The target is fructose PTS transporter subunit IIA from Bacillota.

Target sequence: MKITDLLCLQGIDMNGEVANKEEAVDHLVDLMVGTGNISDKLAFKKGILAREAQSTTGIGEGIAIPHAQVAAVKKPGLAVMIVKDGVDYQSLDSQPARLFFMIAAPVDGGNIHLETLARLSGMLMDNDFKENLINASDAVEFLRLIDDKENEIVKVKEETDGTNYEVLAVTACPTGIAHTFMAAESLEAKAKEMNILFKVETNGATGPKNVLTAEEISKARCIIVAADKQVEMSRFDGRL

Starting minibinder sequence: GRERRRYARELAAEFDAFVARTERKELAALEQLRRGLGESNPPDFAILARMLEQMFINRLTRKYRRLARRFEAAQ

Computed backbone of the complex, before any changes:
């Protein structure tokens, strides 16, 4: 299911005018109700507020992703609001939120809200794309930008699936997540300079990223393990 | 020569200081996210934590690239 399948023009407000977190939630709830997916507005709003009370979904860098899975949702949907000057949403980085994606999920929809959250997180980590969304001229352009980005991500994934990497690496640094990722960046840059097909898995505080698959491990010419922390080593049996 | 190596060390120190400040903020944000979610294991924690980590990585990468450009421009 694509993000654009969950989002309609009526659910997008490119110029939200809200003064605080409460108003931001109220406006997004109204947008969601207006898309026709909500059978009980108050129950849906209570679900959103219950989740926000646990911890803000104002994750930082201008982004907030309020979400709820409640019986008041008839089918999954998204509502979007842009507040160009930002509004205090009590974000984790103490900065105003400018781009809001509210996710509504039914209780019988499985993990659709988590899948949606994960897809949005992947797209929004591209800062240029995020700024292009905020600066879109209207909701039609907003939808086009999302559709283009989602198609780009699928295309890139297809192009990298099945790549026979020559050298693989696994990194983990006990001194902090910064050193782990900067080491990976340096290795990738060097591999590109040398025209080596190279993939590196990084093991940070949130778990492994860019995980090496069993097929990739079996086909690589060389595997480098630069880790002081415990990593799952059984998958390298017979290769080290 | 010597002046260029000194400048490189100054930029590395600036980067290390930036990393230390930014990592403290990242860890504080992760702790706030975990603590607010309480004893239950909320299904969205892993996704949000990964967003925080990627934001942190992107911020470090941008800072590193800015410092590299400053170093090159000083030639």
């Amino acid at each position: 299911m694509k993000i654009t399948d969950l989002l309609c023009l009526q659910g997008i407000d490119m110029n939200g005018e809200v003064a605080n977190k409460e108003e931001a939630v109220d406006h997004l709830v109204d947008l969601m109700v207006g898309t026709g997916n909500i059978s009980d507005k108050l129950a849906f709003k209570k679900g959103i507020l219950a989740r926000e009370a646990q911890s803000t979904t104002g994750i930082g860098e201008g982004i907030a992703i309020p979400h709820a899975q409640v019986a008041a949702v008839k089918k999954p949907g998204l509502a979007v609001m842009i507040v160009k000057d930002g509004v205090d949403y009590q974000s984790l980085d103490s900065q105003p939120a400018r781009l809001f994606f509210m996710i509504a999920a039914p209780v019988d929809g499985g993990n659709i809200h988590l899948e949606t959250l994960a897809r949005l997180s992947g797209m929004l980590m591209d800062n240029d794309f995020k700024e292009n969304l905020i600066n879109a001229s209207d909701a039609v352009e907003f939808l086009r930008l999302i559709d283009d980005k989602e198609n780009e991500i699928v295309k890139v994934k297809e192009e990298t699936d099945g790549t026979n990497y020559e050298v693989l690496a696994v990194t983990a640094c006990p001194t902090g997540i910064a050193h782990t990722f900067m080491a990976a960046e340096s290795l990738e840059a060097k591999a590109k300079e040398m025209n080596i097909l190279f993939k590196v898995e990084t093991n940070g505080a949130t778990g492994p990223k860019n995980v090496l698959t069993a097929e990739e491990i079996s086909k690589a010419r060389c595997i480098i393990v630069a880790a002081d922390k415990q990593v799952e080593m059984s998958r390298f049996d017979g290769r080290l | 020569g010597r002046e260029r190596r000194r400048y490189a060390r100054e930029l590395a120190a600036e980067f290390d200081a930036f990393v230390a400040r930014t990592e403290r903020k990242e860890l504080a944000a992760l702790e706030q996210l975990r603590r607010g979610l309480g004893e239950s294991n909320p299904p969205d924690f892993a996704i949000l934590a990964r967003m925080l980590e990627q934001m942190f990585i992107n911020r470090l990468t941008r800072k590193y690239r800015r410092l590299a450009r400053r170093f090159e421009a000083a030639q």

All structures and shifts in binding described here are computed predictions, not measurements.

## Mutant 1: Met51Arg

Met51, in the binder's second helix, rests against target Ile59, Ile65 and Ser121. The prediction for Met51Arg is that binding is sharply down. No reliable complex emerges, probably because a charge is poorly tolerated beside the isoleucines. The starting design remains the parent sequence, on which further changes are made.

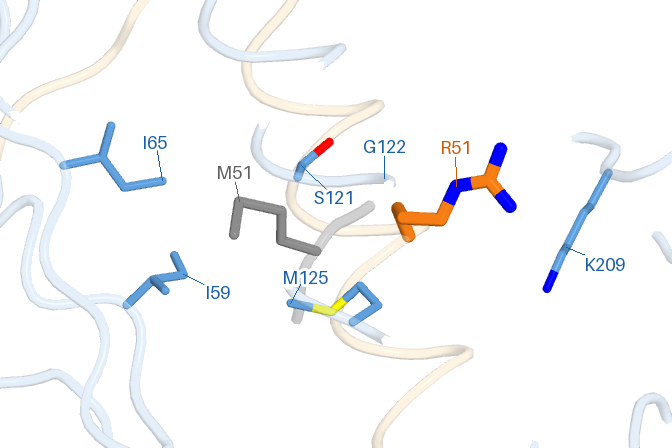
Met51Arg overlaid on the parent pose, with the old side chain gray, the new one orange, and target residues including Ile59, Ile65 and Ser121 blue. Throughout, dashed lines are the polar contacts of just the one model drawn; the discussion ignores those that don't recur across predictions.

## Mutant 2: Leu33Trp

Leu33, in the binder's first helix, grazes target Ser55 and Leu92. For the Leu33Trp mutant, predicted affinity declines. Tryptophan only brushes Ser55, and binder Glu23 loses its hydrogen bond to the backbone of target Ile177, suggesting that the ring disturbs how the helix sits.

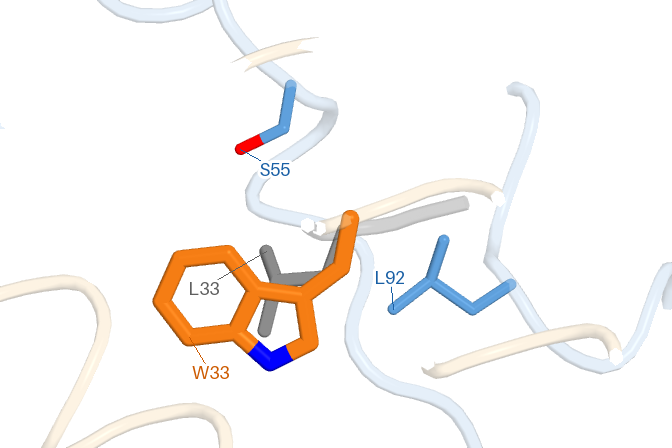
Leu33Trp beside target Ser55 and Leu92.

## Mutant 3: Thr61Arg

Thr61, in the binder's second helix, has no lasting contact with the target. Modelled in the complex, the Thr61Arg mutant is seemingly a stronger binder. The long, positive side chain reaches target Glu185 and forms a salt bridge, which likely explains the gain. This mutant becomes the parent sequence.

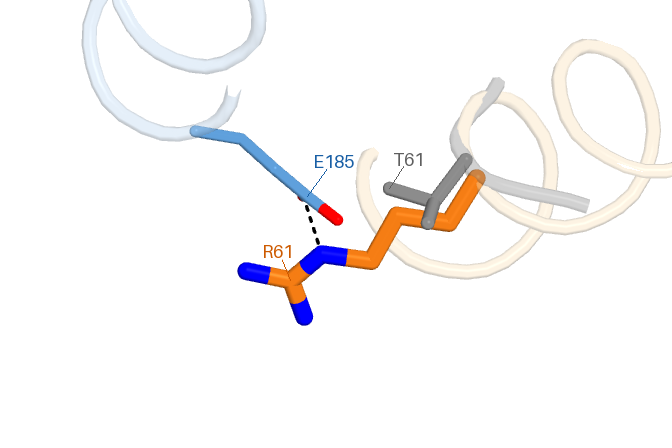
Thr61Arg beside target Glu185.

## Mutant 4: Phe15Tyr and Glu53Ala

Binder Phe15 lies against target Met182, while binder Glu53 hydrogen-bonds to target Thr206 and pairs with Lys209. When the binder is modified through Phe15Tyr and Glu53Ala, its computed affinity falls steeply. Tyrosine holds no steady contact, and alanine only skims target Ile177 and Phe181. The binder shifts, losing hydrophobic contacts from its Phe56, Leu60 and Tyr64. Either change could be responsible.

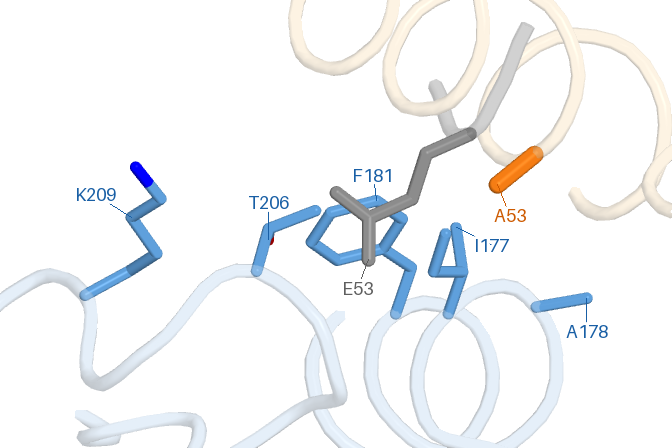
Glu53Ala with target Ile177, Phe181, Thr206 and Lys209.

## Mutant 5: Glu23Asp and Met51Gln

Binder Glu23 lightly meets target Thr175, Gly176 and Ile177, whereas binder Met51 nestles among target Ile59, Ile63, Ile65, Ser121 and Met125. Together, Glu23Asp and Met51Gln are predicted to make the design bind far worse. It cannot be placed with confidence. A polar amide plausibly suits this hydrophobic patch poorly, although the aspartate may contribute.

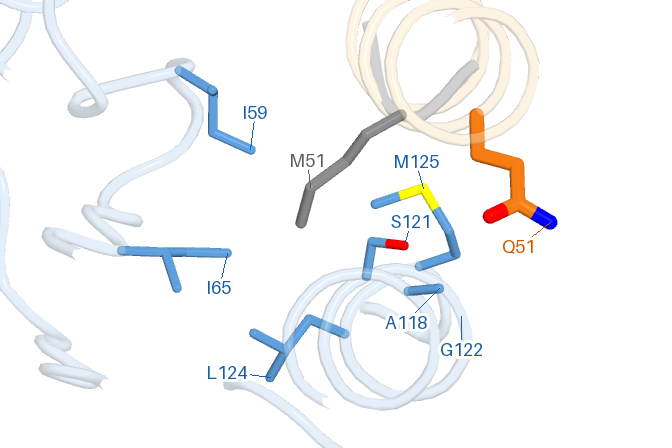
Met51Gln overlaid on the parent pose, near target Ile59, Ile65, Ser121 and Met125.

## Mutant 6: Val19Asn and Leu27Val

In the binder's first helix, Val19 contacts target Ala178 and Leu27 has no regular target partner. The prediction for Val19Asn with Leu27Val is that binding is down. Asparagine only grazes target Ala178 and His179, the new valine stays unengaged, and binder Phe56 loses target Ile177. Weaker nonpolar contact may matter, as may the lower helix propensity of the new residues.

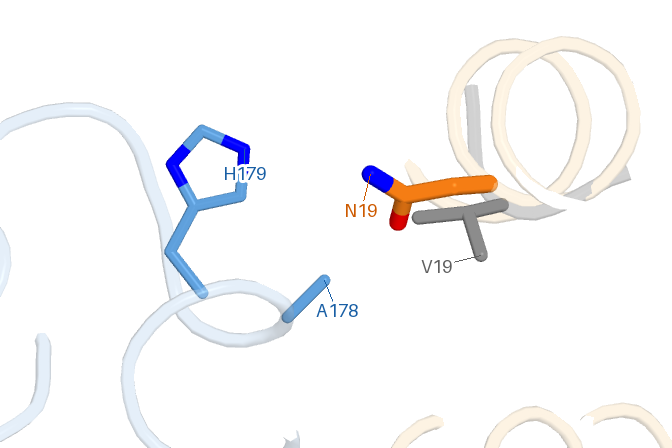
Val19Asn beside target Ala178 and His179.

## Mutant 7: Gly36Gln

Gly36, in the binder's first helix, sits just within reach of target Gln54 and Ser55. For the Gly36Gln mutant, predicted affinity declines sharply. Glutamine makes fuller contact with Ser55, so the contacts do not explain the loss; there may be little room for a side chain here.

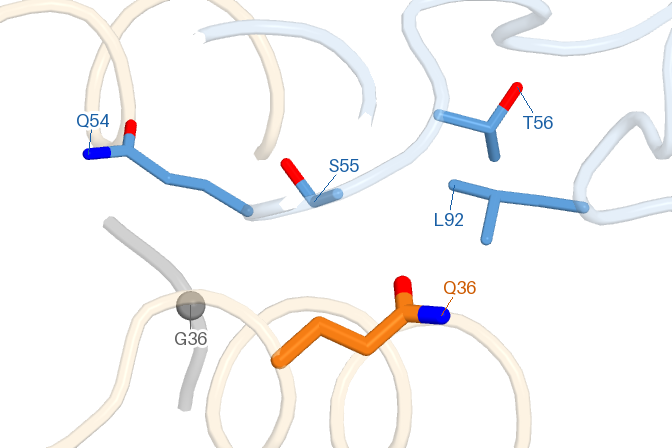
Gly36Gln with target Gln54, Ser55, Thr56 and Leu92.

## Mutant 8: Leu33Phe

Binder Leu33 still makes only glancing contact with target Ser55 and Leu92. The modelled Leu33Phe mutant is seemingly a much weaker binder. The ring settles against Ser55, and binder Glu53 gains a hydrogen bond to the backbone of target Ala205. Aromatic shape appears unsuitable here, though size alone cannot be the reason, since the larger tryptophan costs less.

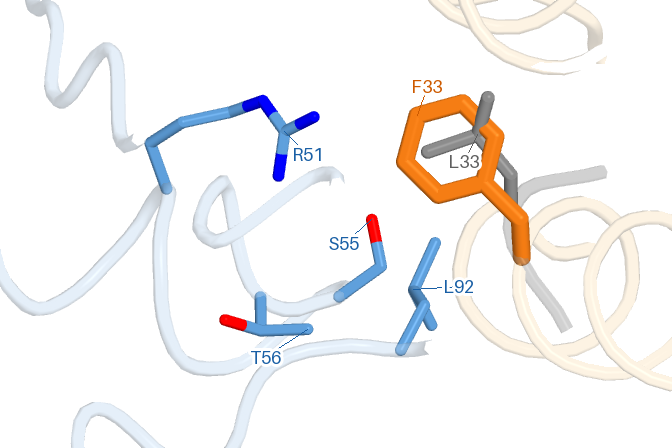
Leu33Phe with target Arg51, Ser55, Thr56 and Leu92.

## Mutant 9: Glu23Asp and Ala29Ser

Binder Glu23 skirts target Thr175 to Ile177, and binder Ala29 brushes target Leu92. With the changes Glu23Asp and Ala29Ser, computed affinity falls markedly. Aspartate now contacts target Ala178, and serine keeps the light touch on Leu92. These contacts offer no clear cause, but both new residues favor helices less than those they replace.

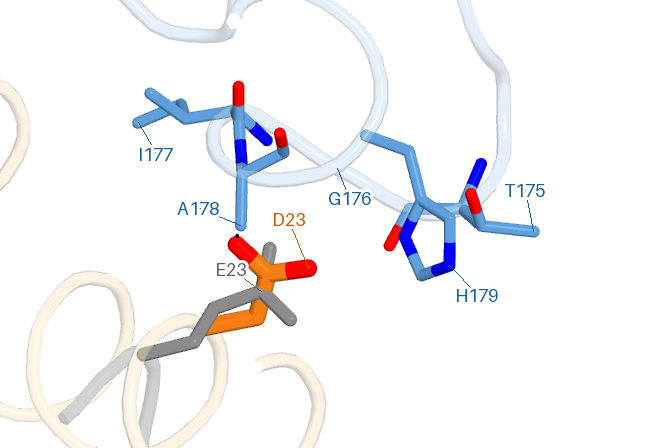
Glu23Asp beside the target stretch from Thr175 to His179.

## Mutant 10: Arg59Glu and Arg62Ser

Arg59 and Arg62, a turn apart on the binder's second helix, both form salt bridges with target Glu61. Arg59Glu and Arg62Ser are expected to make the design bind far worse. No dependable bound arrangement is found. The likely reason is electrostatic, as the pair removes both bridges and brings a negative charge toward Glu61.

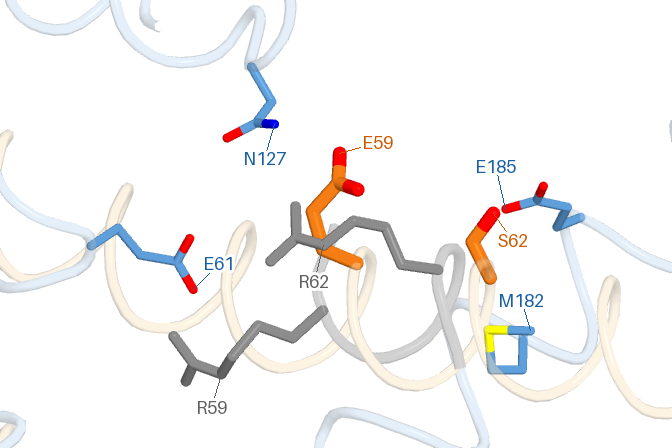
Arg59Glu and Arg62Ser overlaid on the parent pose, with target Glu61, Asn127, Met182 and Glu185.

## Mutant 11: Glu23Pro

Binder Glu23 lies at the fringe of target Thr175, Gly176 and Ile177. The prediction for Glu23Pro is that binding is steeply down. Proline finds no stable partner, and farther along the helix binder Gln32 and Leu37 lose target Leu92 and Gln54, respectively. Lacking a backbone amide hydrogen, proline probably distorts the first helix.

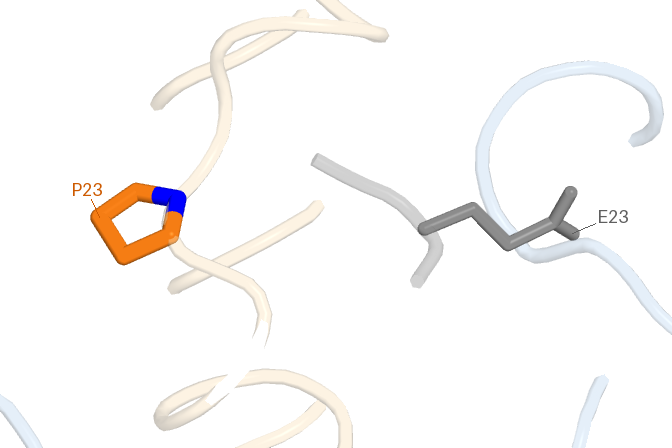
Glu23Pro with the parent binder overlaid on the new pose and no target residue close enough to draw.

## Mutant 12: Asp44Glu and Met55Phe

Binder Asp44 forms a salt bridge with target Arg51 and a hydrogen bond with His67. Binder Met55 lies across target Ile59, Gly60, Glu61 and Met125. For the mutant carrying Asp44Glu and Met55Phe, predicted affinity improves.

The longer glutamate keeps both polar interactions and also fits against target Leu114 and Leu117, while phenylalanine exchanges Met125 for target Ile63. Elsewhere, binder Arg50 reaches target Met125, and binder Arg59 adds a salt bridge to target Asp93. Fuller packing probably underlies the gain, though neither change can be credited alone. Both join Arg61 in the parent sequence.

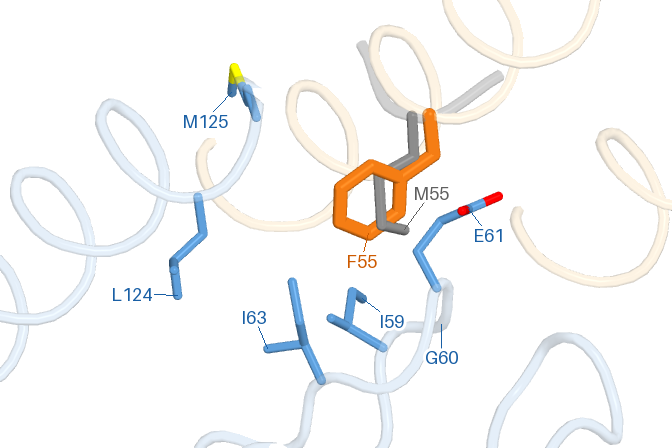
Met55Phe with target Ile59, Gly60, Glu61, Ile63 and Met125.

## Mutant 13: Glu26Trp and Glu44Trp

Binder Glu26 grazes target Ile177, while binder Glu44 engages target Arg51, His67, Leu114 and Leu117. Modelled with Glu26Trp and Glu44Trp, the mutant is seemingly a far weaker binder. Trp26 remains peripheral. Trp44 contacts target His67, His113 and both leucines, but makes neither the salt bridge nor the hydrogen bond, a plausible source of the loss.

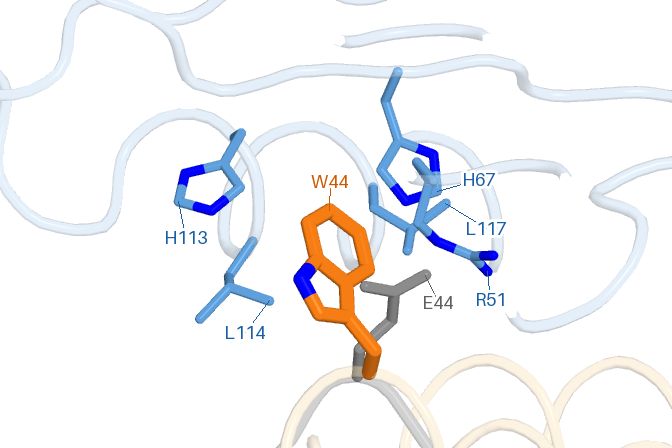
Glu44Trp with target Arg51, His67, His113, Leu114 and Leu117.

## Mutant 14: Ala49Phe and Leu52Ala

Binder Ala49 just reaches target Thr206, and binder Leu52 sits against target Ile59 and Leu92. When Ala49Phe and Leu52Ala are introduced, computed affinity falls sharply. Phenylalanine finds no consistent contact, alanine scarcely reaches Ile59, and binder Leu37 and Ser40 both lose target Gln54. Shortening the leucine may leave a hydrophobic gap that the new ring does not fill.

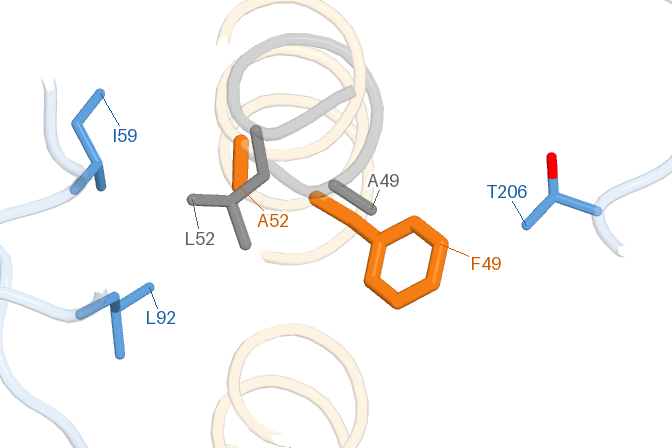
Leu52Ala and Ala49Phe with target Ile59, Leu92 and Thr206.

## Mutant 15: Phe55Arg and Asn58Phe

Binder Phe55 covers target Ile59, Gly60, Glu61 and Ile63, and binder Asn58 hydrogen-bonds to the backbone of target Met125. The prediction for Phe55Arg with Asn58Phe is that binding is down. Arginine bonds to the backbone of Ile59 and Gly60, while Phe58 leans on Met125 without the hydrogen bond. Binder Met51 and Leu52 lose target Ile65 and Ile59, respectively, so the new bonds seem not to repay the lost packing.

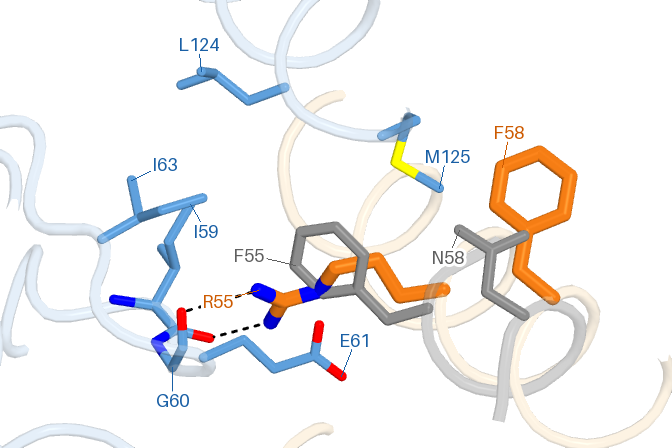
Phe55Arg and Asn58Phe with target Ile59, Gly60, Glu61, Ile63 and Met125.

## Mutant 16: Phe15Arg and Phe55Tyr

Binder Phe15 meets target Met182, and binder Phe55 occupies the patch around target Ile59 and Ile63. Phe15Arg and Phe55Tyr are predicted to make the design bind much worse. Its placement is too uncertain to assign contacts. Both changes bring polar groups to largely nonpolar sites, and either may be costly.

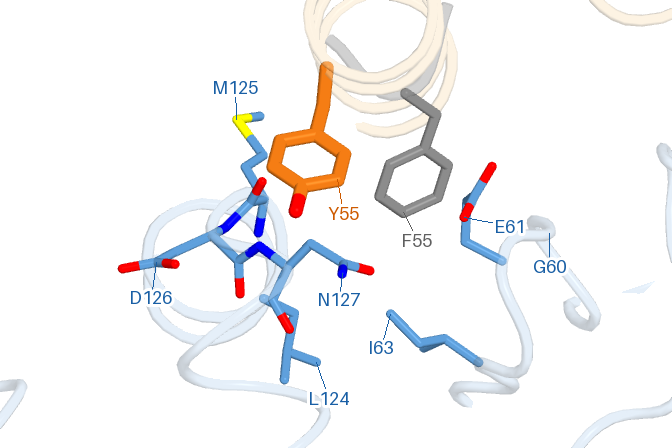
Phe55Tyr overlaid on the parent pose, near target Gly60, Glu61, Ile63 and Met125.

## Mutant 17: Met51Leu and Glu53Tyr

Binder Met51 contacts target Ile59, Ile63, Ile65, Ser121 and Met125. Binder Glu53 lies against target Ile177 and Phe181 and hydrogen-bonds to Thr206. For the mutant with Met51Leu and Glu53Tyr, predicted affinity holds about steady. Leucine retains Ile59, Ser121 and Met125, tyrosine only brushes target Lys209, and binder Leu60 picks up Phe181. Keeping position 51 hydrophobic probably preserves enough of the fit. Neither change is carried forward.

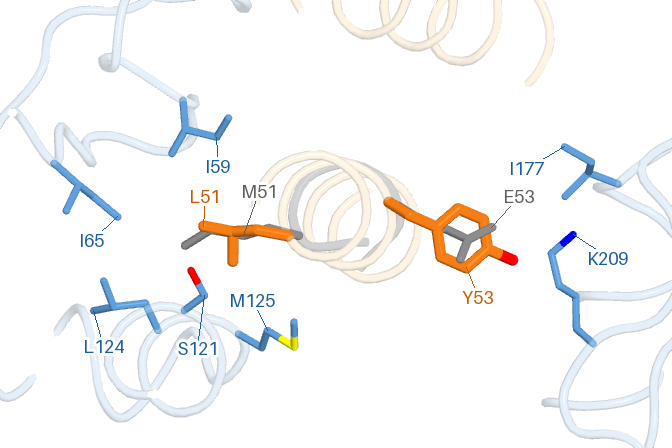
Met51Leu and Glu53Tyr with target Ile59, Ser121, Met125, Ile177 and Lys209.

## Mutant 18: Glu23Arg and Arg61Thr

In this parent sequence, Glu23 hydrogen-bonds to the backbone of target Ile177, and binder Arg61 pairs with target Glu185. Modelled with Glu23Arg and Arg61Thr, the mutant is seemingly little different as a binder. Arg23 approaches the like charge of target Lys209, and threonine gives up the salt bridge. The contacts do not readily explain this tolerance, although binder Phe15 and Leu60 may compensate by reaching target Ala178 and Phe181. The parent sequence is retained.

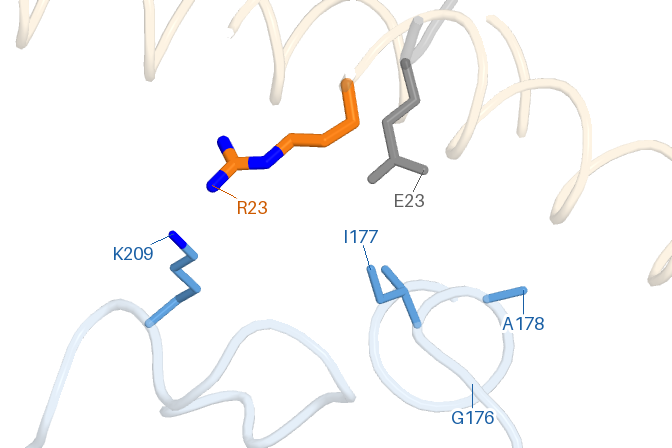
Glu23Arg with target Gly176, Ile177, Ala178 and Lys209.

## The resulting design

The best design is mutant 12, which carries Asp44Glu, Met55Phe and Thr61Arg. Its interface is confidently modelled, and it is predicted to bind far better than the starting design.

Final sequence: GRERRRYARELAAEFDAFVARTERKELAALEQLRRGLGESNPPEFAILARMLEQFFINRLRRKYRRLARRFEAAQ

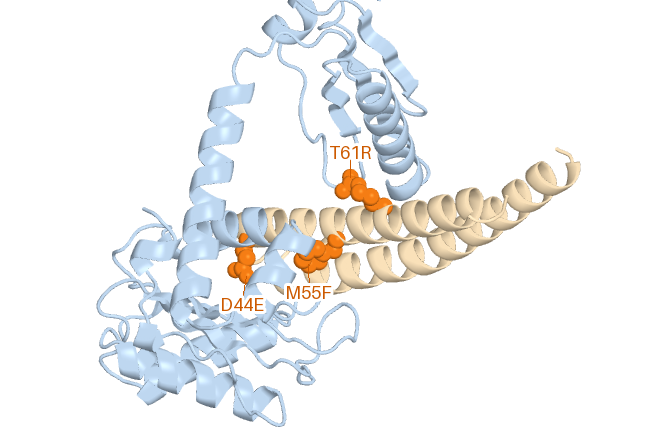
The final complex, with the target pale blue, the binder pale orange, and the side chains from Asp44Glu, Met55Phe and Thr61Arg as orange spheres.

The predictions favor a binder whose second helix presents a hydrophobic face. Binder Ile47, Leu48, Met51, Leu52 and Phe55 cover the target surface around Ile59, Ile63, Leu92 and Leu117, while binder Phe56, Ile57 and Leu60, helped by Phe15 from the first helix, meet target Ile177, Ala178, Phe181 and Met182. Methionine, or possibly leucine, suits position 51.

Around this face, they favor complementary charges: binder Glu44 against target Arg51, binder Arg59 and Arg62 against target Glu61, and binder Arg61 against target Glu185. The last helps as a single change but appears dispensable in one combination.

The predictions argue against polar side chains at binder positions 15, 51 and 55, a shortened residue at 52, and loss of the native charge at 44, 59 or 62, although much of this evidence comes from paired changes. In the first helix, they favor keeping Gly36 small and avoiding aromatic rings at 33 and proline at 23.